# Substitutions in a minibinder for a CASTOR ACT domain-containing protein

A phenylalanine on one strand of the target meets both a helix and a strand of this 94-residue minibinder. The target is a CASTOR ACT domain-containing protein from Acidobacteriota, possibly just one domain of it. All structures and outcomes here are computed, so experiments might show different effects.

Target sequence: MPDTQQNMDVVELLRRTKVEIAPAAFVLVGVSHHDWARLLEQPELSPRAGAPFMLLRDKYEVTLLLEEADWQTMRHAVRDARAEAGFRLVTLDIELGWHVVGYLALVTELLARAGISVGALSAFSRDHLLIKQDDLGTALRVLGEHVAELC

Starting binder: SPIDEVLKIIKWVLAMLGISASEVSLESVEIDEDGNVVYTYRINGFRVRLRVDEDGRIRVSIIGDDGSELPVDIRVDIDDDGDMLVEVFVKVKR

Computed backbone of the complex, before any changes:
């Protein structure tokens, strides 16, 4: 399906991107399907610090993206969770159609050249990046050379 | 079942948003023009529609009595190996 984004290269799309940084720190948590089934039985343990929230259940596990305060509450209810803390959530605020090729690859390549490891999350309308707090400053400097706005 | 898990996830998400949802009642089951099975549930002041396509994919809408839609995206897909993949996104309106 053609739209106006088909007529732009990804460099131009990146220049039009607004980058937003969530104010909270996030934890990426992996729980077993067994622990997840137990959590689902207890709605009182659901995250309360606010959004954004993400969950991915696949055949291996359930992965949760949680603000740190929510993880501190929830961690006591799971037995064998794995957690990686210290993430900041960076949103690439541009809505892209399915036909767009190479946008996320360009962004992740720029960050990789700066030595920055990222977790990429593709929501329905926007892409998000998980970036360790210690890398955030460098990441924003790199992206700032290419995007419309940092906020 | 996939539907049962989705309903539990919806209750969990409603609790996240401060909405108690202890009871779930099925209002209707319909088949739409594309052949999808549409389950409509009542949960408190919300109508929850689960649209299930022929491949087992589930798409969810949660609509309040005032017509507002909650900022929740719940998707179920079946991967190439036949395993269930569930994605949930909850976004702050601000």
């Amino acid at each position: 399906m053609p739209d106006t984004q088909q007529n732009m290269d990804v460099v131009e799309l990146l220049r039009r991107t607004k980058v937003e940084i969530a104010p909270a720190a996030f934890v990426l948590v992996g729980v077993s399907h067994h622990d997840w089934a137990r959590l689902l039985e207890q709605p009182e343990l659901s995250p309360r610090a606010g959004a954004p929230f993400m969950l991915l259940r696949d055949k291996y596990e359930v992965t949760l993206l949680l603000e740190e305060a929510d993880w501190q509450t929830m961690r006591h209810a799971v037995r064998d969770a794995r957690a990686e803390a210290g993430f900041r959530l960076v949103t690439l605020d541009i809505e892209l159609g399915w036909h767009v090729v190479g946008y996320l690859a360009l962004v992740t390549e720029l960050l990789a050249r700066a030595g920055i490891s990222v977790g990429a999350l593709s929501a329905f309308s926007r892409d998000h990046l998980l970036i360790k707090q210690d890398d955030l400053g460098t990441a924003l400097r790199v992206l700032g050379e290419h995007v419309a706005e940092l906020c | 079942s996939p539907i049962d898990e989705v309903l539990k996830i919806i209750k969990w998400v409603l609790a996240m948003l401060g909405i108690s949802a202890s009871e779930v009642s099925l209002e209707s089951v319909e088949i739409d023009e594309d052949g999808n099975v549409v389950y409509t549930y009542r949960i408190n002041g919300f109508r929850v529609r689960l649209r299930v396509d022929e491949d087992g994919r589930i798409r969810v809408s949660i609509i309040g009595d005032d017509g507002s839609e909650l900022p929740v995206d719940i998707r179920v897909d079946i991967d190439d190996d036949g395993d269930m993949l569930v994605e949930v996104f909850v976004k702050v309106k601000r």

That phenylalanine is target Phe53. The binder's first helix lays Trp12 and Met16 against it, while Val86, Val88 and Val90 of its sixth strand form backbone hydrogen bonds with target Arg57, Leu55 and Phe53. Each variant is made from, and compared with, the best binder so far, called the reference.

## Tyrosine in place of Lys8, tryptophan in place of Val88

Q: Could these substitutions tighten the predicted hold?

A: No, the predicted hold is far looser, with no reliable pose. Lys8 had touched target Leu40 and formed a salt bridge with target Glu41, while Val88 lay against target Phe53 and Leu55. Lost charge pairing or a crowded strand could be responsible.

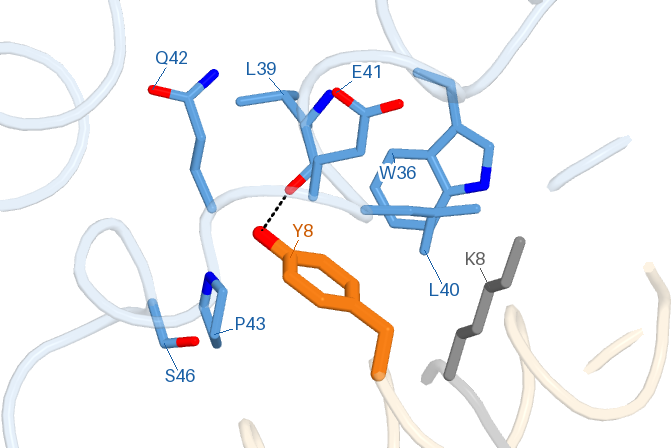
Tyrosine in place of Lys8 near target Leu40 and Glu41, with the old side chain gray, the new orange and target residues blue. Each close-up shows one of several predicted models, with close polar atoms joined by dashes; a bond that most other predictions lack is treated as absent in the text.

## Asparagine in place of Asp55

Q: Should this substitution go into affinity maturation?

A: It is optional; predicted binding seems unaffected, and the reference stays. Neither side chain in this binder loop makes lasting target contact, although Trp12 loses its hydrogen bond to the backbone of target Gln42.

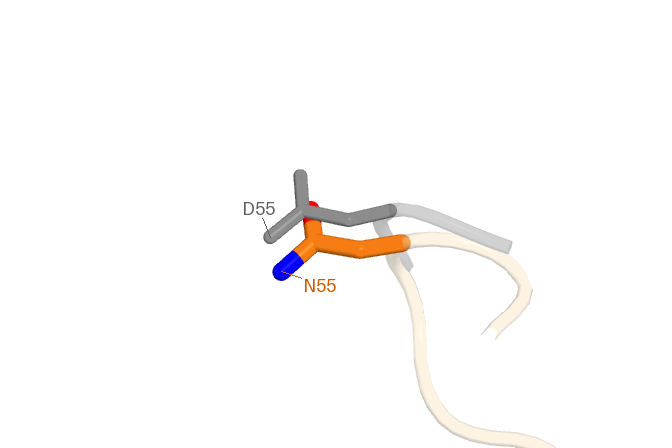
Asparagine in place of Asp55, with no target residue nearby.

## Serine in place of Met16, aspartate in place of Glu87

Q: Would one expect this variant to bind less well?

A: Yes, weaker binding is predicted. Met16 had nestled against target Pro47 and Phe53, whereas the small, polar serine only grazes the target's loop. Asp87 trades packing against target Leu56 for a hydrogen bond to the backbone of target Phe124, and binder Val92 leaves target Ala51. Lost packing plausibly outweighs the new bond.

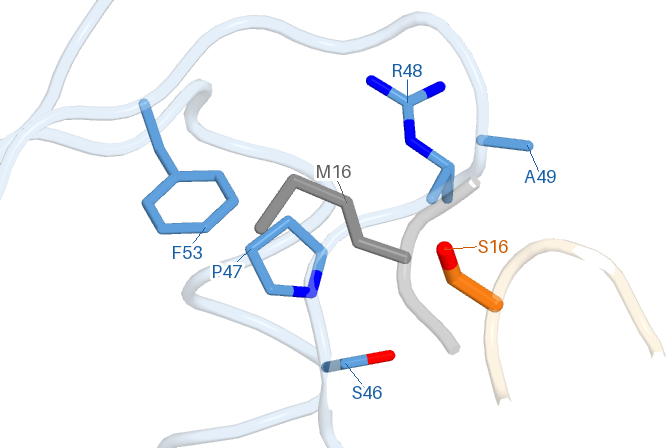
Serine in place of Met16, near target Pro47 and Phe53.

## Phenylalanine in place of Val86, asparagine in place of Lys91

Q: Will this pair strengthen the modelled engagement?

A: No, modelled engagement is much weaker, and the pose is uncertain. Asparagine removes a binder loop charge near the similarly charged target Arg126, which looks harmless. Phenylalanine may be too bulky where Val86 paired with target Arg57, but neither substitution is tested alone.

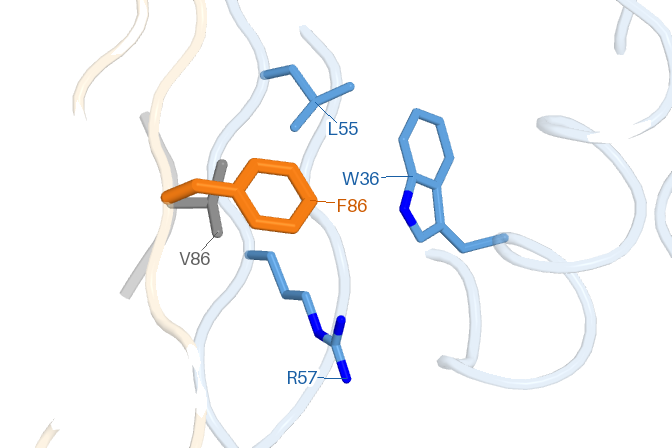
Phenylalanine in place of Val86, near target Trp36, Leu55 and Arg57.

## Tyrosine in place of Met16

Q: This variant is predicted to bind better: agree or disagree?

A: Disagree; it is predicted to bind far worse, with no convincing placement. Flexible methionine had fitted against target Pro47 and Phe53, its backbone bonding to target Ser46. A rigid ring probably cannot follow that contour.

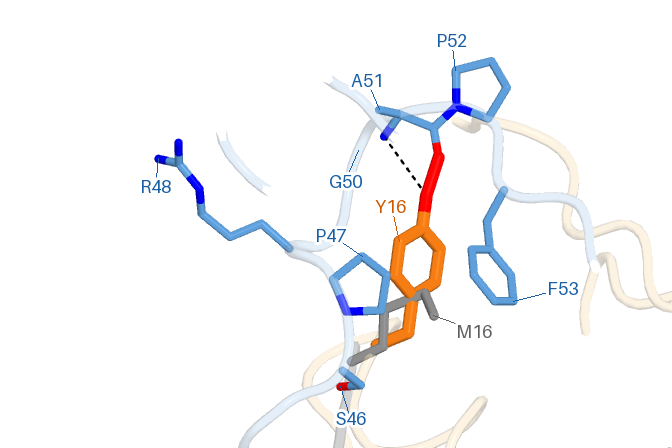
Tyrosine in place of Met16, near target Ser46, Pro47 and Phe53.

## Tryptophan in place of both Glu87 and Val88

Q: Could two tryptophans give a tighter computed hold?

A: No, the computed hold is much looser, and no dependable pose emerges. The original residues rested on target Leu56 and Leu55, respectively. Large rings may keep the two strands from approaching closely enough to pair.

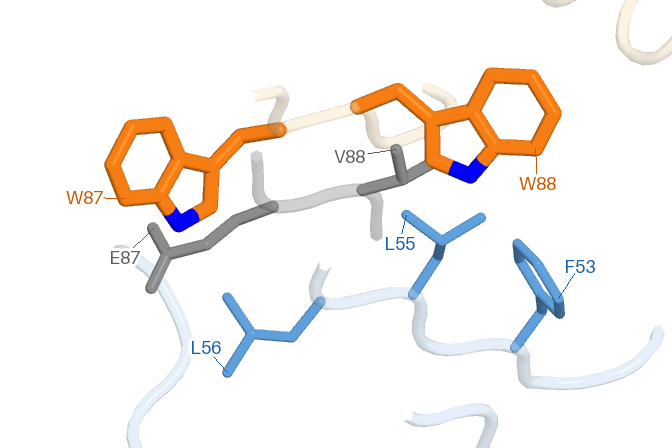
Tryptophan in place of Glu87 and Val88, near target Phe53, Leu55 and Leu56.

## Alanine in place of Glu5, arginine in place of Lys91

Q: Does this pair belong in affinity maturation?

A: No; it seems to undermine predicted binding severely, leaving the pose unresolved. Alanine cannot keep the helix's salt bridge to target Arg57, and arginine retains a positive charge near target Arg126. Either could contribute.

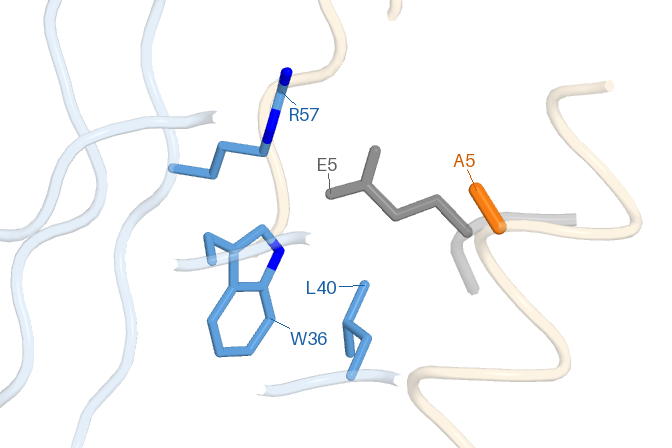
Alanine in place of Glu5, near target Trp36, Leu40 and Arg57.

## Tyrosine in place of Ala15

Q: Is weaker binding predicted for this variant?

A: No; far better binding is predicted, and it becomes the reference. From the helix, alanine reached only target Pro43. Tyrosine covers target Pro43, Glu44, Ser46 and Arg48, and its backbone hydrogen-bonds to that arginine. A broad ring with a polar tip plausibly suits this partly polar surface.

Binder Trp12 also gains target Leu55 and Leu64 and a hydrogen bond to target Ser46, while losing one to target Leu39. Binder Glu5 and Ile9 give up some packing.

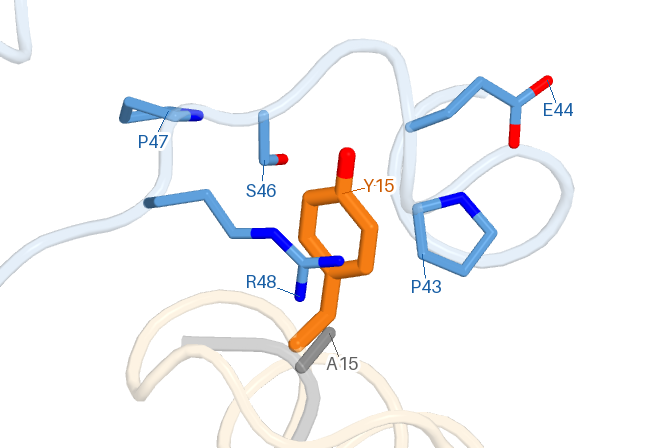
Tyrosine in place of Ala15, near target Pro43, Glu44, Ser46 and Arg48.

## Serine in place of Ile9, phenylalanine in place of Tyr15

Q: Will the modelled binder engage more strongly with these substitutions?

A: No, far less strongly in the model, which settles on no clear pose. Serine removes the nonpolar bulk that met target Leu40, while phenylalanine keeps the ring but drops the hydroxyl. Their costs cannot be separated.

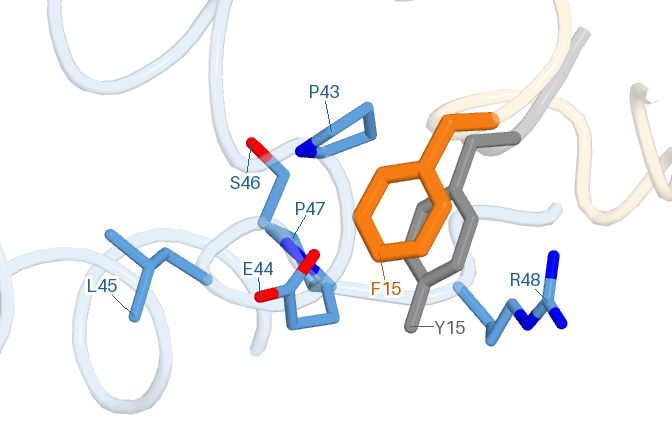
Phenylalanine in place of Tyr15, overlaid on the earlier pose near target Pro43, Glu44 and Arg48.

## Glutamine in place of Tyr15, lysine in place of Val86

Q: The claim is that this pair improves predicted binding. Agree?

A: Disagree; predicted binding is much worse, and placement is unreliable. Glutamine lacks the ring that spanned target Pro43 to Arg48, and lysine may be repelled by target Arg57.

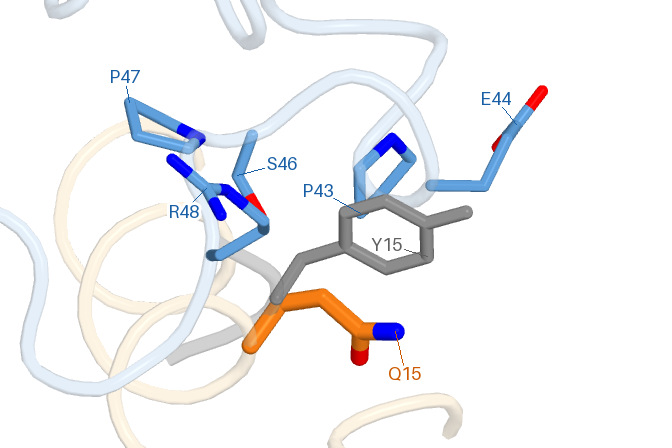
Glutamine in place of Tyr15, near target Pro43, Glu44 and Arg48.

## Glutamate in place of Asp4, phenylalanine in place of Leu26

Q: Could this pair make the predicted hold tighter?

A: No, the predicted hold loosens. Neither position, in the first helix and first strand respectively, steadily touches the target before or after. Binder Met16 gains target Met74, so the contacts do not explain the decline.

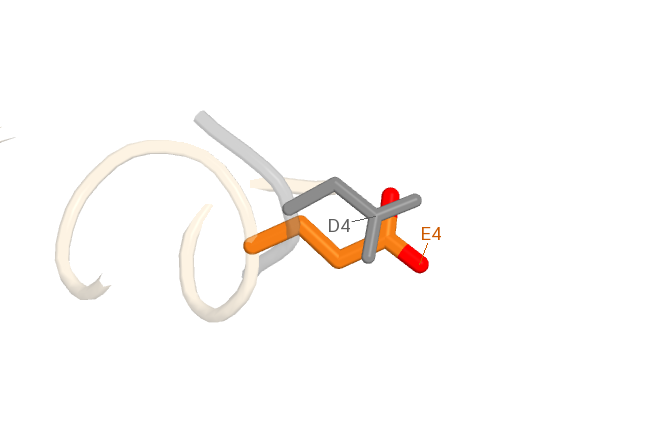
Glutamate in place of Asp4, with no target residue nearby.

## Glutamate in place of Lys8, aspartate in place of Val88

Q: Should affinity maturation include these substitutions?

A: No; they appear to damage computed binding badly, with no trustworthy pose. Glutamate would face target Glu41 with a like charge, and aspartate, a poor strand former, would put charge against nonpolar target Leu55.

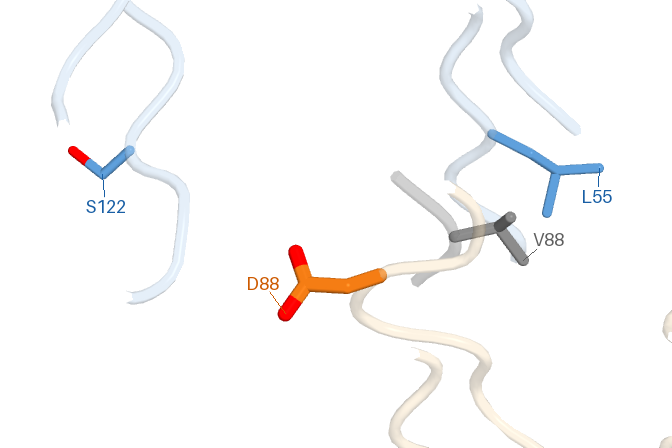
Aspartate in place of Val88, overlaid on the earlier pose near target Leu55 and Ser122.

## Phenylalanine in place of Leu26

Q: Is weaker binding predicted with this substitution alone?

A: Yes, weaker binding is predicted, so it may also account for the decline when paired with Glu4. Position 26 still makes no lasting target contact. Binder Met16 gains packing against target Ser46 and Trp12 loses target Leu64, perhaps through a shift in the binder's fold.

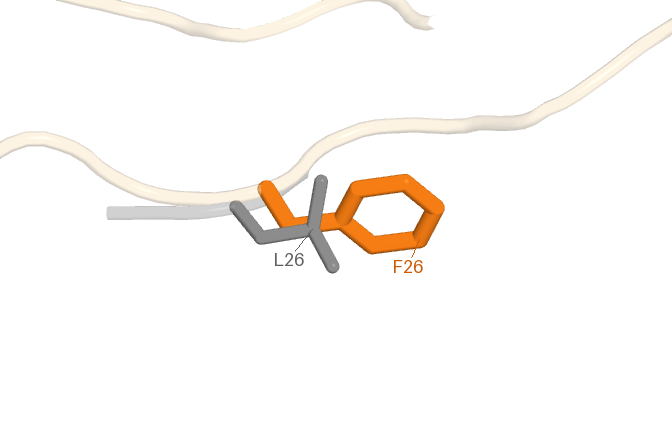
Phenylalanine in place of Leu26, with no target residue nearby.

## Arginine in place of Lys8, leucine in place of Tyr15

Q: Will these substitutions bring stronger predicted engagement?

A: No, predicted engagement is far weaker. Arginine keeps the charge yet loses the salt bridge to target Glu41 and only brushes target Leu40. Leucine, like the original alanine, reaches just target Pro43. Binder Ile9 and Trp12 also lose target Leu40 and Leu64, respectively, suggesting a poorly seated helix.

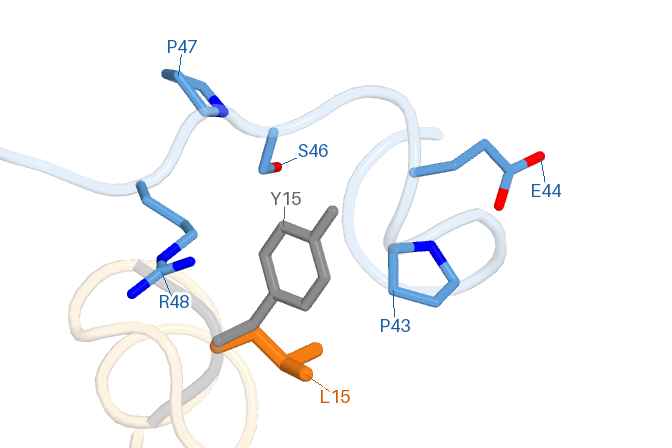
Leucine in place of Tyr15, near target Pro43, Ser46 and Arg48.

## Isoleucine in place of Val13, proline in place of Val92

Q: This variant is a better predicted binder: agree or disagree?

A: Agree; it is predicted to bind better and becomes the reference, keeping Tyr15. The longer isoleucine rests against target Phe53, which valine scarcely reached from the helix. In the binder's tail, proline meets target Pro52 instead of Ala51. Binder Glu5 regains packing against target Arg57, and Phe89 gains target Phe124. Closer nonpolar fit probably helps, though neither substitution can take sole credit.

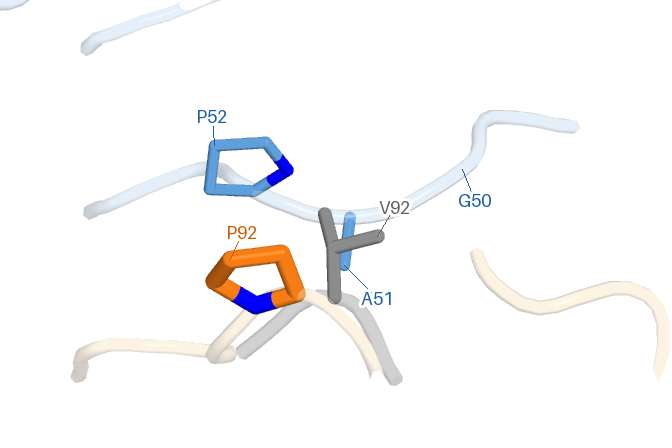
Proline in place of Val92, near target Gly50, Ala51 and Pro52.

## Lysine in place of Glu87

Q: Could this charge reversal tighten the modelled hold?

A: No, the modelled hold stays similar, and the reference stands. Both side chains lie against target Leu56, suggesting that their carbon stems matter more than their charge. Binder Phe89 loses target Phe124 without evident cost.

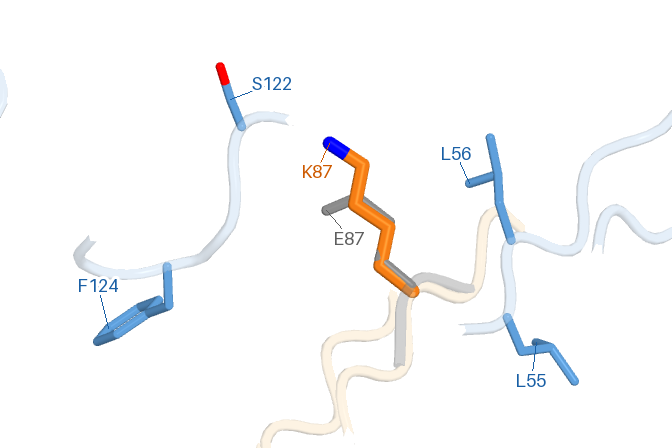
Lysine in place of Glu87, near target Leu56 and Phe124.

## Glutamate in place of Ile19

Q: Is this substitution worth taking into affinity maturation?

A: It is optional; predicted binding seems unchanged, so it is not kept. Either residue in this binder loop only skims target Arg48, and no salt bridge forms. Binder Ile13 loses target Phe53, so that contact may be dispensable.

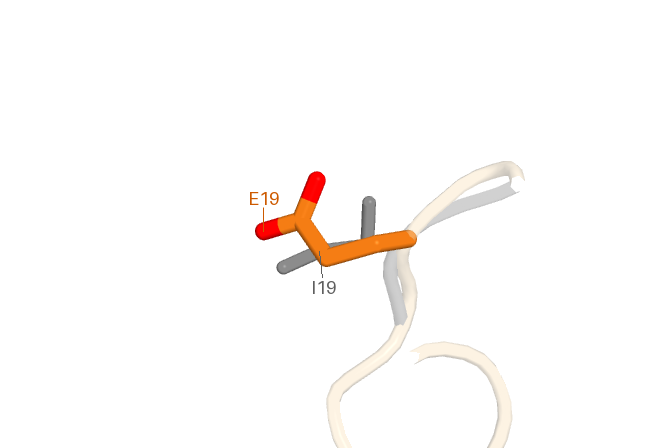
Glutamate in place of Ile19, with no target residue close enough to draw.

## What this target wants from a binder

The best design carries tyrosine in place of Ala15, isoleucine in place of Val13 and proline in place of Val92. Its interface is modelled with confidence, and its predicted binding is far better than the starting binder's.

Final binder: SPIDEVLKIIKWILYMLGISASEVSLESVEIDEDGNVVYTYRINGFRVRLRVDEDGRIRVSIIGDDGSELPVDIRVDIDDDGDMLVEVFVKPKR

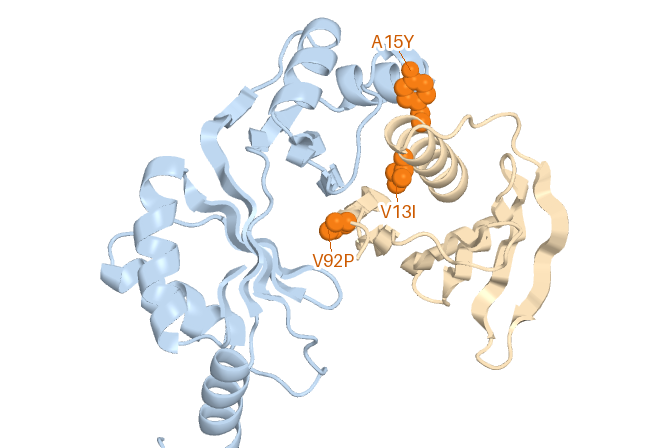
The final complex, with the target pale blue, the binder pale orange and the substituted side chains as orange spheres.

Along the binder's helix, the predictions favor Trp12 among target Trp36, Leu40, Phe53, Leu55 and Leu64, with flexible Met16 against target Pro47 and Phe53. Tyr15, spanning target Pro43 to Arg48, is the clearest single gain. Glu5 and Lys8 supply charges opposite to target Arg57 and Glu41, and nonpolar Ile9 meets target Leu40.

Along the binder's strand, they favor compact valines at 86, 88 and 90 for backbone pairing, and accept glutamate or lysine at 87. Ile13 and Pro92 are favored together.

The predictions argue against tyrosine at binder position 16 and phenylalanine at 26. Less certainly, because the evidence comes from paired substitutions, they also argue against bulky or charged residues at 86 and 88, replacing Tyr15, and giving up the helix's salt bridges or nonpolar packing.